Minibinder mutants against a Nudix hydrolase domain-containing protein

The target is a Nudix hydrolase domain-containing protein from Mesangiospermae.

Target sequence, possibly one domain of the protein: MTSIVSNIAYGSRSSSLHYCCFKLEQKNASRSCSFIRLEKSISCRPLLTTNSRGRQNSSNYTSSNLPNQGGTSIKKKGGNLVVSPNISSPSTDPGLLHAHDDEYGGVIIDPECLPSSVFAFASMLSASIFNWKLNGKKGVWLKILTKQSDLIPVAIREGFNFHHAEPGYVMLTYWIPDEPSMLPDGPSHQIGIGGFVMNENREVLVVKEKQCPCQCRGIWKLPTGFINKSEEIFSGAVREVKEETGIDTTFLDVIAFRHVHRIAFEKSDLFFACMLKPVSFDISIDEKEIQAAKWMPLEEFTGQKFYQEDQMLRRVIDLCVATHDNKRYSGFTPHQLISKFDGKLSYLYYNEMN

Starting minibinder sequence: GATVILDFYEDGTFSLLVRYEDGTEHLLDNQRSRYNEETEIIRFTLIIPQREIVLNVIINLREGIASINEIEISMDELHERLLDFMEEFMEAIS

Folding the sequences together gives this model.
């Protein structure tokens, strides 16, 4: 089975039968008068091309207080400093790898100081581990760049394990104590998103992808994709819809998420079904990835055999429609807050209390 | 000059309209809001994802005050912040 089906990990379910049957008979109704109107004329604003810089002026925290792991540079603090007491060796023993301490009793080897010689590296690594063991160190982190790849077999022979890889490097770890390792595993998940976008005519924004796994060939589905590194869920959801369909949206909430294991190379997925509101309506597809896109009537979307036979997809669409129609369900909205545990400003997604 | 209009509807939605003197209009429609009739408090959230801007807005109609992201502001300042939001939003999607 192709684990690439993560883009079909989005759930789509028909619920118009139960929830929308009574609503679908009521389309194109003009809005009644608002029951509350708040209006103010503001003078002295430039028109047209003049832009006011609306900085987000959240008077919550703006600065990043992100703690660094380790925090302290790899200075061998050891030095013959006349001023400092107990200063330590002027430079480290040239037979040892340069490293700095982390907050957890471990060390992080400086990737820029690795010797190019396999033999020098083998000698220095072995000596360094012995020295760190004498000093009670625990975990050892070793980043090896692609151009340093000849050093990897040396590290493996010394007992290092692969932790994770990125374009350009591999991270390896070694646990010095004779007890079970307490080092965290590498990243175990990727994050997917799908956007539910419905217009005032109860038509759902759907796409047909050029590269579709055989089980979903020819079906219309929600726009889906993965979030990028350091990208917020609401940003990724809006971006993917824009990239695939050209439709601008606002983010409303996370309706539901799916947790699935062993999807690709034994990794897991969290897939977030997001409720979005369209603010533009003219479709312009990314022809590189998308074969076609359209606004599809909800009943036609949920009438597809694939969706009728998938209980998970039906549940997600039921929830999206209930949220859209403001009927006894709403998802999680983002709230920017700071946590005392790490001092970081971040988004907590939760259902707003009444 | 511009006129900023918030309209709240009984179906739990609201719209934000900015109208300029030249007749240009920008409209965010069918946004979700919550209204508590006992406290006369309105709550809603506006987001510009491209800029990672989130406004969690609370309007206390009874007291005639508002807050954005838990900072109390006047109703006049609320309207100015909503004008800034709309202009930033239109710029972000242009």
């Amino acid at each position: 089975m192709t684990s690439i089906v993560s883009n079909i990990a989005y759930g789509s379910r028909s619920s118009s039968l139960h929830y929308c049957c009574f609503k679908l008979e009521q389309k194109n109704a003009s809005r009644s008068c608002s029951f509350i109107r708040l209006e103010k004329s503001i003078s002295c604003r430039p028109l047209l091309t003049t832009n006011s810089r609306g900085r987000q002026n959240s008077s919550n925290y703006t600065s990043s207080n992100l703690p660094n792991q380790g925090g302290t540079s790899i200075k061998k603090k050891g030095g013959n400093l006349v001023v400092s007491p107990n200063i330590s060796s002027p430079s480290t023993d040239p037979g040892l790898l340069h490293a700095h301490d982390d907050e957890y009793g471990g060390v992080i080897i400086d990737p820029e100081c690795l010797p190019s010689s396999v033999f020098a590296f083998a000698s220095m690594l072995s000596a360094s581990i012995f020295n760190w063991k004498l000093n009670g160190k625990k975990g050892v982190w070793l980043k090896i760049l692609t151009k340093q790849s000849d050093l990897i077999p040396v590290a493996i022979r010394e007992g290092f394990n692969f932790h994770h890889a990125e374009p350009g490097y591999v991270m390896l770890t070694y646990w010095i104590p004779d007890e079970p390792s307490m080092l965290p595993d590498g990243p175990s998940h990727q994050i997917g998103i799908g956007g539910f976008v419905m217009n005032e005519n109860r038509e759902v924004l759907v796409v047909k992808e050029k590269q579709c796994p055989c089980q979903c060939r020819g079906i219309w589905k929600l726009p889906t994709g993965f979030i990028n590194k350091s990208e917020e869920i609401f940003s990724g959801a809006v971006r993917e819809v824009k990239e695939e369909t050209g439709i601008d949206t606002t983010f409303l909430d996370v309706i539901a998420f799916r947790h699935v294991h062993r999807i690709a190379f034994e990794k897991s997925d969290l897939f977030f079904a997001c409720m979005l509101k369209p603010v533009s309506f003219d479709i312009s597809i990314d022809e590189k990835e998308i074969q076609a896109a359209k606004w599809m009537p909800l009943e036609e979307f949920t009438g597809q055999k694939f969706y009728q036979e998938d209980q998970m997809l039906r549940r997600v669409i039921d929830l999206c429609v209930a949220t859209h129609d403001n009927k006894r369900y709403s998802g999680f909205t983002p709230h920017q807050l700071i946590s005392k545990f790490d001092g970081k400003l971040s988004y907590l997604y939760y259902n707003e209390m009444n | 000059g511009a006129t900023v209009i918030l309209d709240f509807y009984e179906d739990g939605t609201f719209s934000l309209l900015v109208r300029y003197e030249d007749g240009t209009e920008h409209l965010l429609d069918n946004q979700r809001s919550r209204y508590n009739e006992e406290t006369e408090i309105i709550r809603f959230t506006l987001i510009i994802p491209q800029r990672e801007i989130v406004l969690n807005v609370i309007i206390n109609l009874r007291e005639g005050i508002a807050s954005i992201n838990e900072i109390e502001i006047s109703m006049d300042e609320l309207h100015e912040r909503l004008l800034d939001f709309m202009e930033e939003f239109m710029e972000a999607i242009s």

All structures and binding outcomes here are computed predictions, and none comes from an assay.

1. The first mutant carries Q31L and H79F. Binder loop residue Gln31 grazes target Thr250, Leu252 and Lys277, while His79, in the binder's helix, rests on target Lys40. The change is predicted to help binding, and this mutant becomes the incumbent. Leu31 settles against target Lys277, and Phe79 covers target Leu38, Glu39 and Lys40. Broader nonpolar contact is the likely benefit, though neither swap can be credited alone.

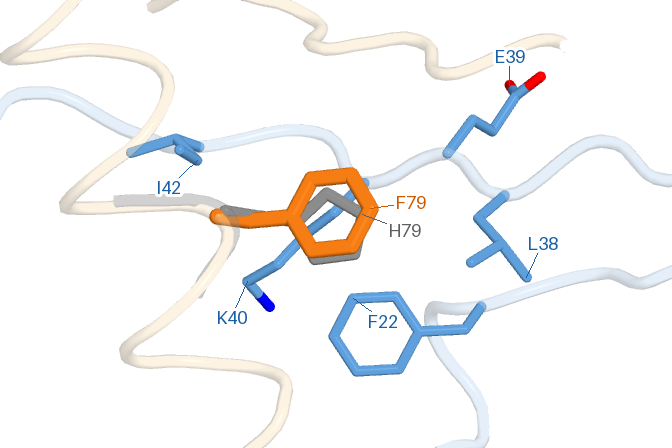
H79F near target Leu38, Glu39 and Lys40, with the old binder laid onto the new pose, the old side chain gray, the new one orange and target residues blue. Throughout, dashed lines are the polar contacts of just the one model drawn; the description keeps to bonds found in a majority of the models.

2. R43Y replaces an arginine in the binder's fifth strand that forms a salt bridge with target Glu352. Following the swap, the target is expected to be bound about as well as by the incumbent, which stays. Tyr43 only brushes target Glu352 and Asn354, so the salt bridge appears dispensable.

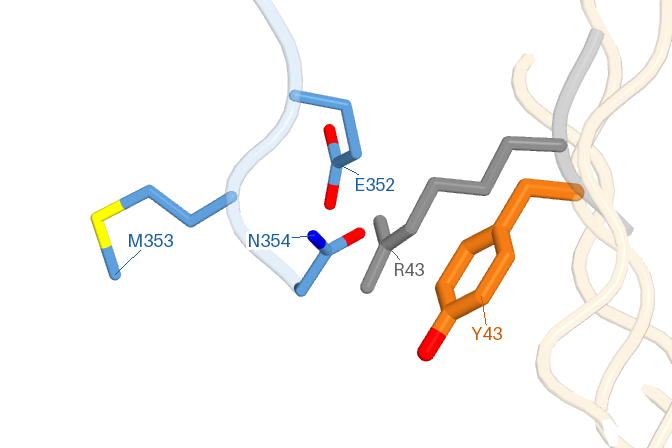
R43Y beside target Glu352, Met353 and Asn354.

3. A2Q and R51N come together. Ala2, in the binder's first strand, makes a backbone hydrogen bond with target Ile42, and loop residue Arg51 has no lasting target contact. The mutant's predicted affinity is about the same as the incumbent's, and neither swap is kept. Gln2 retains the hydrogen bond, which needs no particular side chain, and Asn51 remains unengaged.

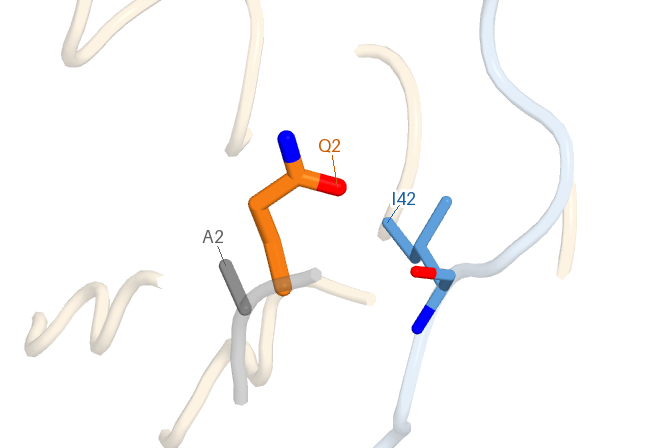
A2Q beside target Ile42.

4. E37P alters a binder loop residue that makes no stable contact with the target. The change is neutral for predicted binding and is dropped. Pro37 finds no partner either, and the loop apparently tolerates proline's restricted backbone.

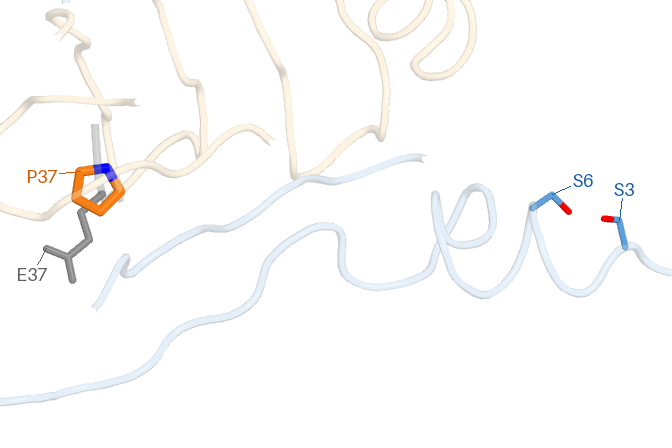
E37P shown with target Ser3 and Ser6.

5. This mutant pairs A2L with E91N. Binder Ala2 bonds to target Ile42 through the backbone, while helix residue Glu91 has no steady partner on the target. Following these swaps, modelled binding roughly matches that of the incumbent, which is retained. Leu2 keeps the bond and adds packing against Ile42, and Asn91 stays free. Binder Thr3 loses its hydrogen bond to target Ser41, which may offset the added contact.

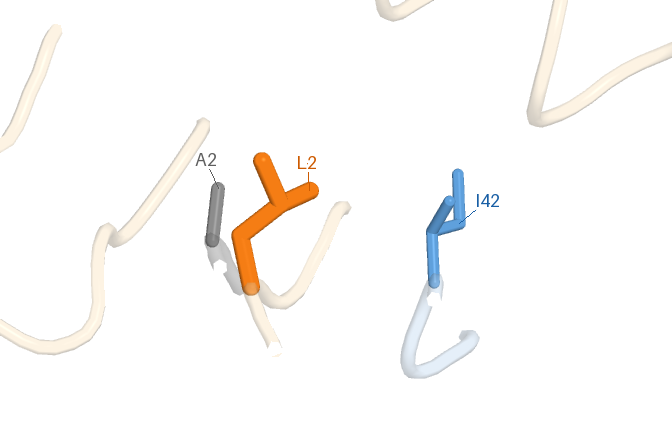
A2L beside target Ile42.

6. L31I changes the binder loop leucine that lies against target Lys277. The computed affinity seems about the same as the incumbent's, so Leu31 stays. Ile31 lies against the same lysine, suggesting that either branching pattern serves.

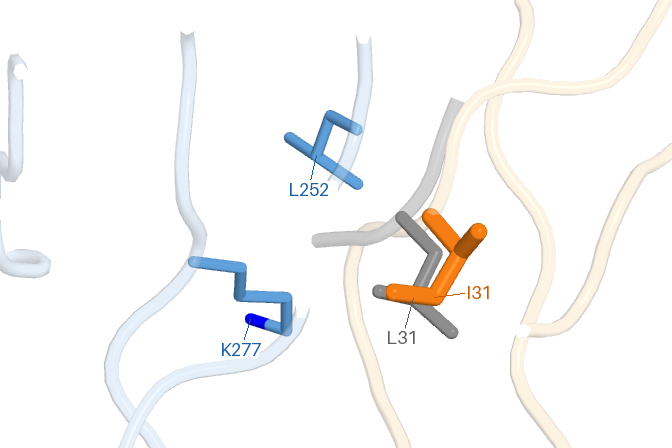
L31I near target Leu252 and Lys277.

7. D7E and E91D lengthen one acidic side chain and shorten another. Asp7, in the binder's first strand, hydrogen-bonds to target Ser34 and forms a salt bridge with target Arg37, whereas Glu91 is unengaged. The change is predicted to be neutral and is not kept. Glu7 preserves the salt bridge but gives up Ser34, and Asp91 just reaches target Arg53. Keeping the charge may be enough at position 7.

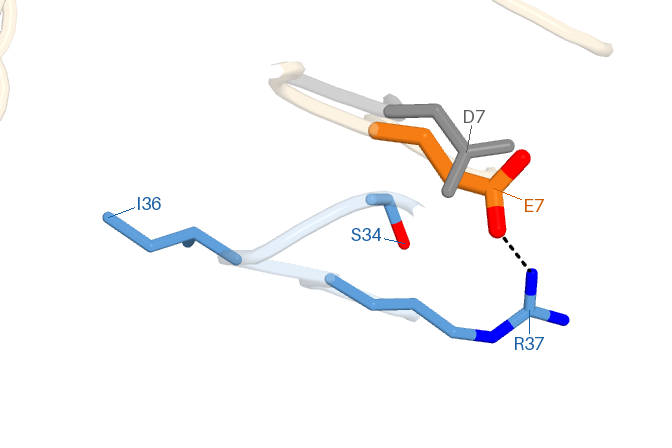
D7E with target Ser34, Ile36 and Arg37.

8. I93V trims a residue near the end of the binder's helix that rests on target Val279. Following the swap, the target is predicted to be bound about as well as before, and Ile93 stays. Val93 leans on target Asp248 instead, apparently an even trade.

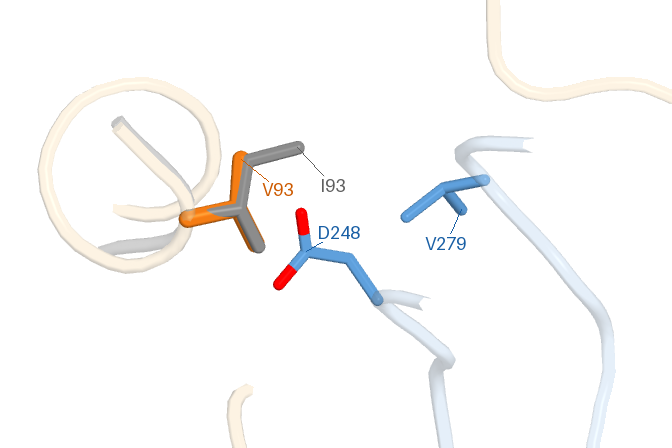
I93V near target Asp248 and Val279.

9. I53L and E87R are tried together. Ile53, in the binder's sixth strand, has no lasting target contact, and helix residue Glu87 grazes target Arg45. Modelled affinity is about level with the incumbent's, and both swaps are set aside. Leu53 remains unengaged, while Arg87 skims target Arg45 and Leu47. The contact is probably too glancing for the charge reversal to matter much.

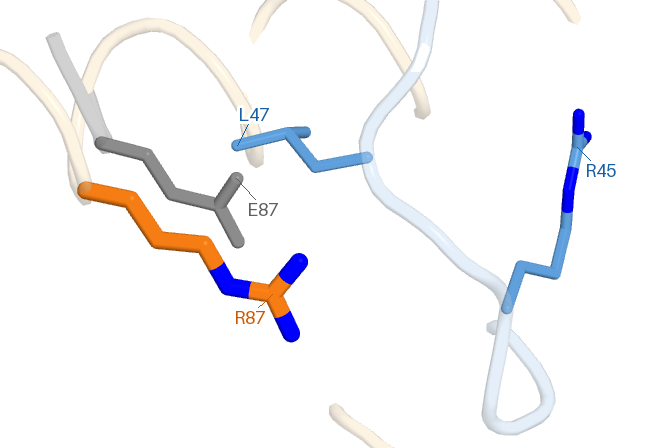
E87R near target Arg45 and Leu47.

10. F79P and F89N replace two aromatic residues of the binder's helix. Phe79 covers target Leu38, Glu39 and Lys40, and Phe89 sits against target Thr250 and Val279. The change is predicted to hurt binding, so the incumbent stands. Pro79 retains only Lys40, Asn89 has no stable contact, and the pose shifts. Binder Leu61 also leaves target Leu38, and binder Asp76 loses its salt bridge to Lys40. Lost nonpolar packing and a helix strained by proline are both plausible causes, which this mutant cannot separate.

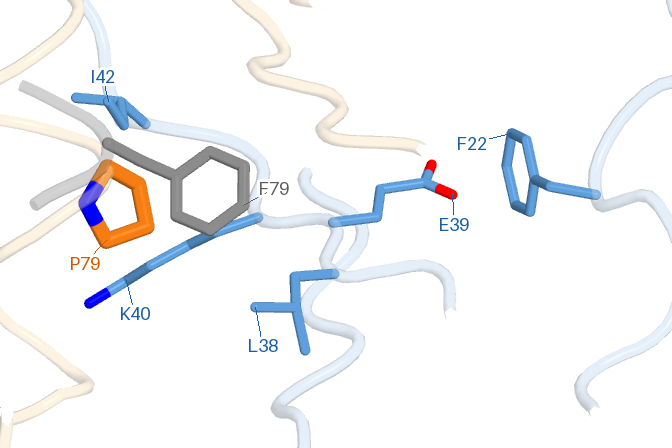
F79P near target Leu38, Glu39 and Lys40.

11. This mutant combines Y9G and I53E. Tyr9, in the binder's first strand, lies along target Arg31, Ser32, Cys33 and Ser34, while Ile53 has no steady target partner. Following these swaps, the target is expected to be bound better than by the incumbent, and both are carried forward. Gly9 only grazes target Ser32 through Phe35, and Glu53 brushes target Arg55 and Tyr347. The binder shifts, losing some first-strand packing, while its Asp29 gains a salt bridge to target Lys277 and its Glu52 meets target Glu232. The swapped residues' own contacts do not explain the gain, which may come from the new pose.

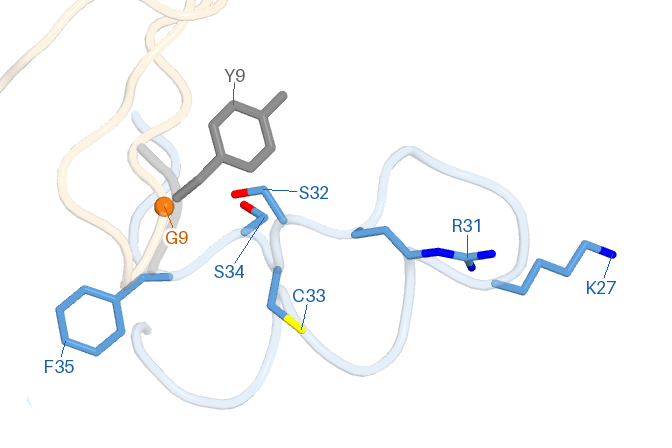
Y9G beside target Arg31, Ser32, Cys33, Ser34 and Phe35.

12. G12Y comes with N30D. Gly12, in the binder's second strand, makes no stable target contact, and loop residue Asn30 hydrogen-bonds to target Glu200. The mutant's predicted affinity is higher, and it becomes the incumbent. In a shifted pose, Tyr12 lies against target Lys327 and Arg328, Asp30 forms a salt bridge with Lys327, and binder Thr13 also meets that lysine. An aromatic ring can pack along long basic side chains while a carboxylate pairs with their charged tips, so either swap or both may contribute.

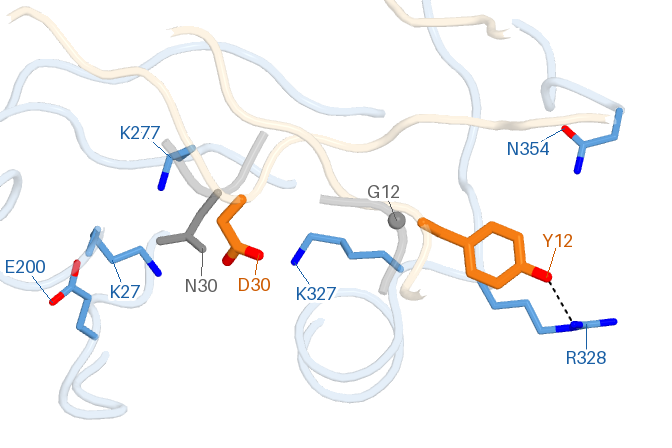
N30D and G12Y with target Glu200, Lys277, Lys327 and Arg328.

13. P49A changes a binder loop proline that sits against Phe234 and Val238 of a target helix and makes a backbone hydrogen bond to target Ser235. The change is predicted to help binding and joins the incumbent. Ala49 keeps the same contacts, so they do not explain the gain. Elsewhere, binder Asp30 adds a salt bridge to target Lys277, while binder Asp29 loses a backbone hydrogen bond to it. A smaller, less constrained residue may let the loop sit more comfortably.

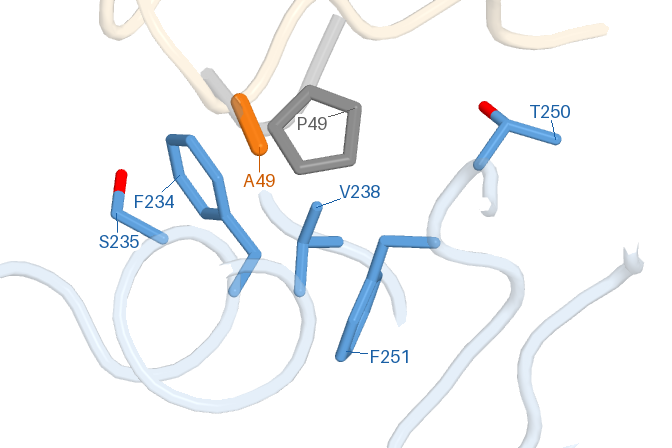
P49A near target Phe234, Ser235 and Val238.

14. A49Y revisits that loop position, where alanine touches target Phe234 and Val238 and bonds to target Ser235. Following the swap, the target is predicted to be bound far worse than by the incumbent, so Ala49 stays. Tyr49 keeps the hydrogen bond and lies on Ser235 and Val238, but leaves Phe234. Binder Ile47 also loses its backbone hydrogen bond to target Thr250. With alanine ahead of proline and far ahead of tyrosine, the site probably has little room for bulk.

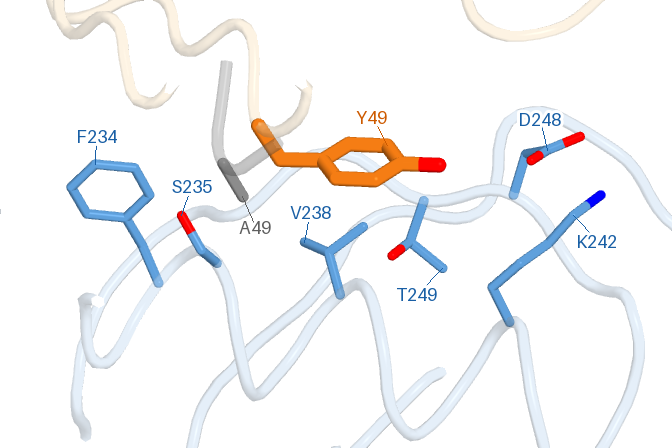
A49Y near target Phe234, Ser235 and Val238.

15. V4Y and E53V alter two binder strands. Val4 makes a backbone hydrogen bond with target Lys40, and Glu53 lightly touches target Tyr347. The computed affinity is far lower than the incumbent's, and neither swap is kept. Tyr4 retains the bond and presses on target Ile42, while Val53 has no lasting contact. Binder Leu83 loses Ile42, and the salt bridges from binder Glu80 to target Arg45 and from binder Asp30 to target Lys277 disappear. Tyrosine may crowd the binder's helix away, though removing Glu53 could also contribute.

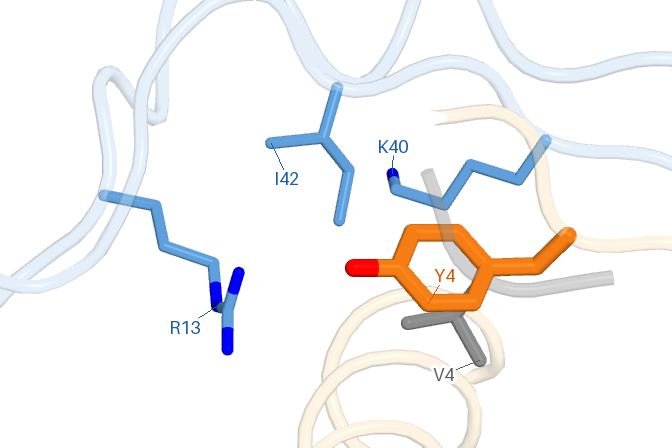
V4Y with target Arg13, Lys40 and Ile42.

The best design is mutant 13, which carries Y9G, G12Y, N30D, Q31L, P49A, I53E and H79F. It is predicted to bind far better than the start, and its interface is modelled with confidence.

Final sequence: GATVILDFGEDYTFSLLVRYEDGTEHLLDDLRSRYNEETEIIRFTLIIAQREEVLNVIINLREGIASINEIEISMDELFERLLDFMEEFMEAIS

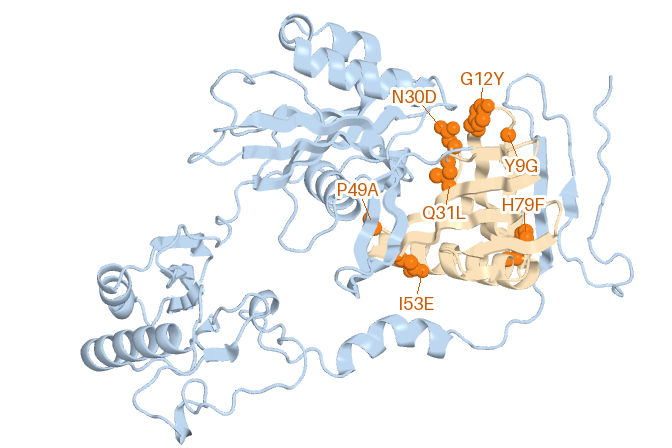
The whole final complex, with the target pale blue, the binder pale orange and side chains that differ from the start as orange spheres.

The predictions favor a binder whose first strand pairs, through the backbone at positions 2, 4, 6 and 8, with the target strand from Phe35 to Ile42. Nonpolar binder side chains cover that strand, including Tyr35, Leu61, Phe79 and Leu83. Binder Ile47, Ala49 and Val54 form another hydrophobic patch around target Phe234, and binder Phe89 rests on target Thr250 and Val279. A small residue at position 49 is the clearest preference, since single swaps isolate it.

Paired swaps give less certain support to an aromatic residue at binder position 12 and an acid at 30, facing target Lys277, Lys327 and Arg328. The same caution applies to phenylalanine at 79 with an aliphatic residue at 31, and to glycine at 9 with glutamate at 53. Binder positions 2, 37, 43, 51, 87 and 91 tolerate the swaps tried, as do 7 and 93 with conservative ones. The predictions disfavor bulk at 49, tyrosine at 4 combined with valine at 53, and proline at 79 combined with asparagine at 89.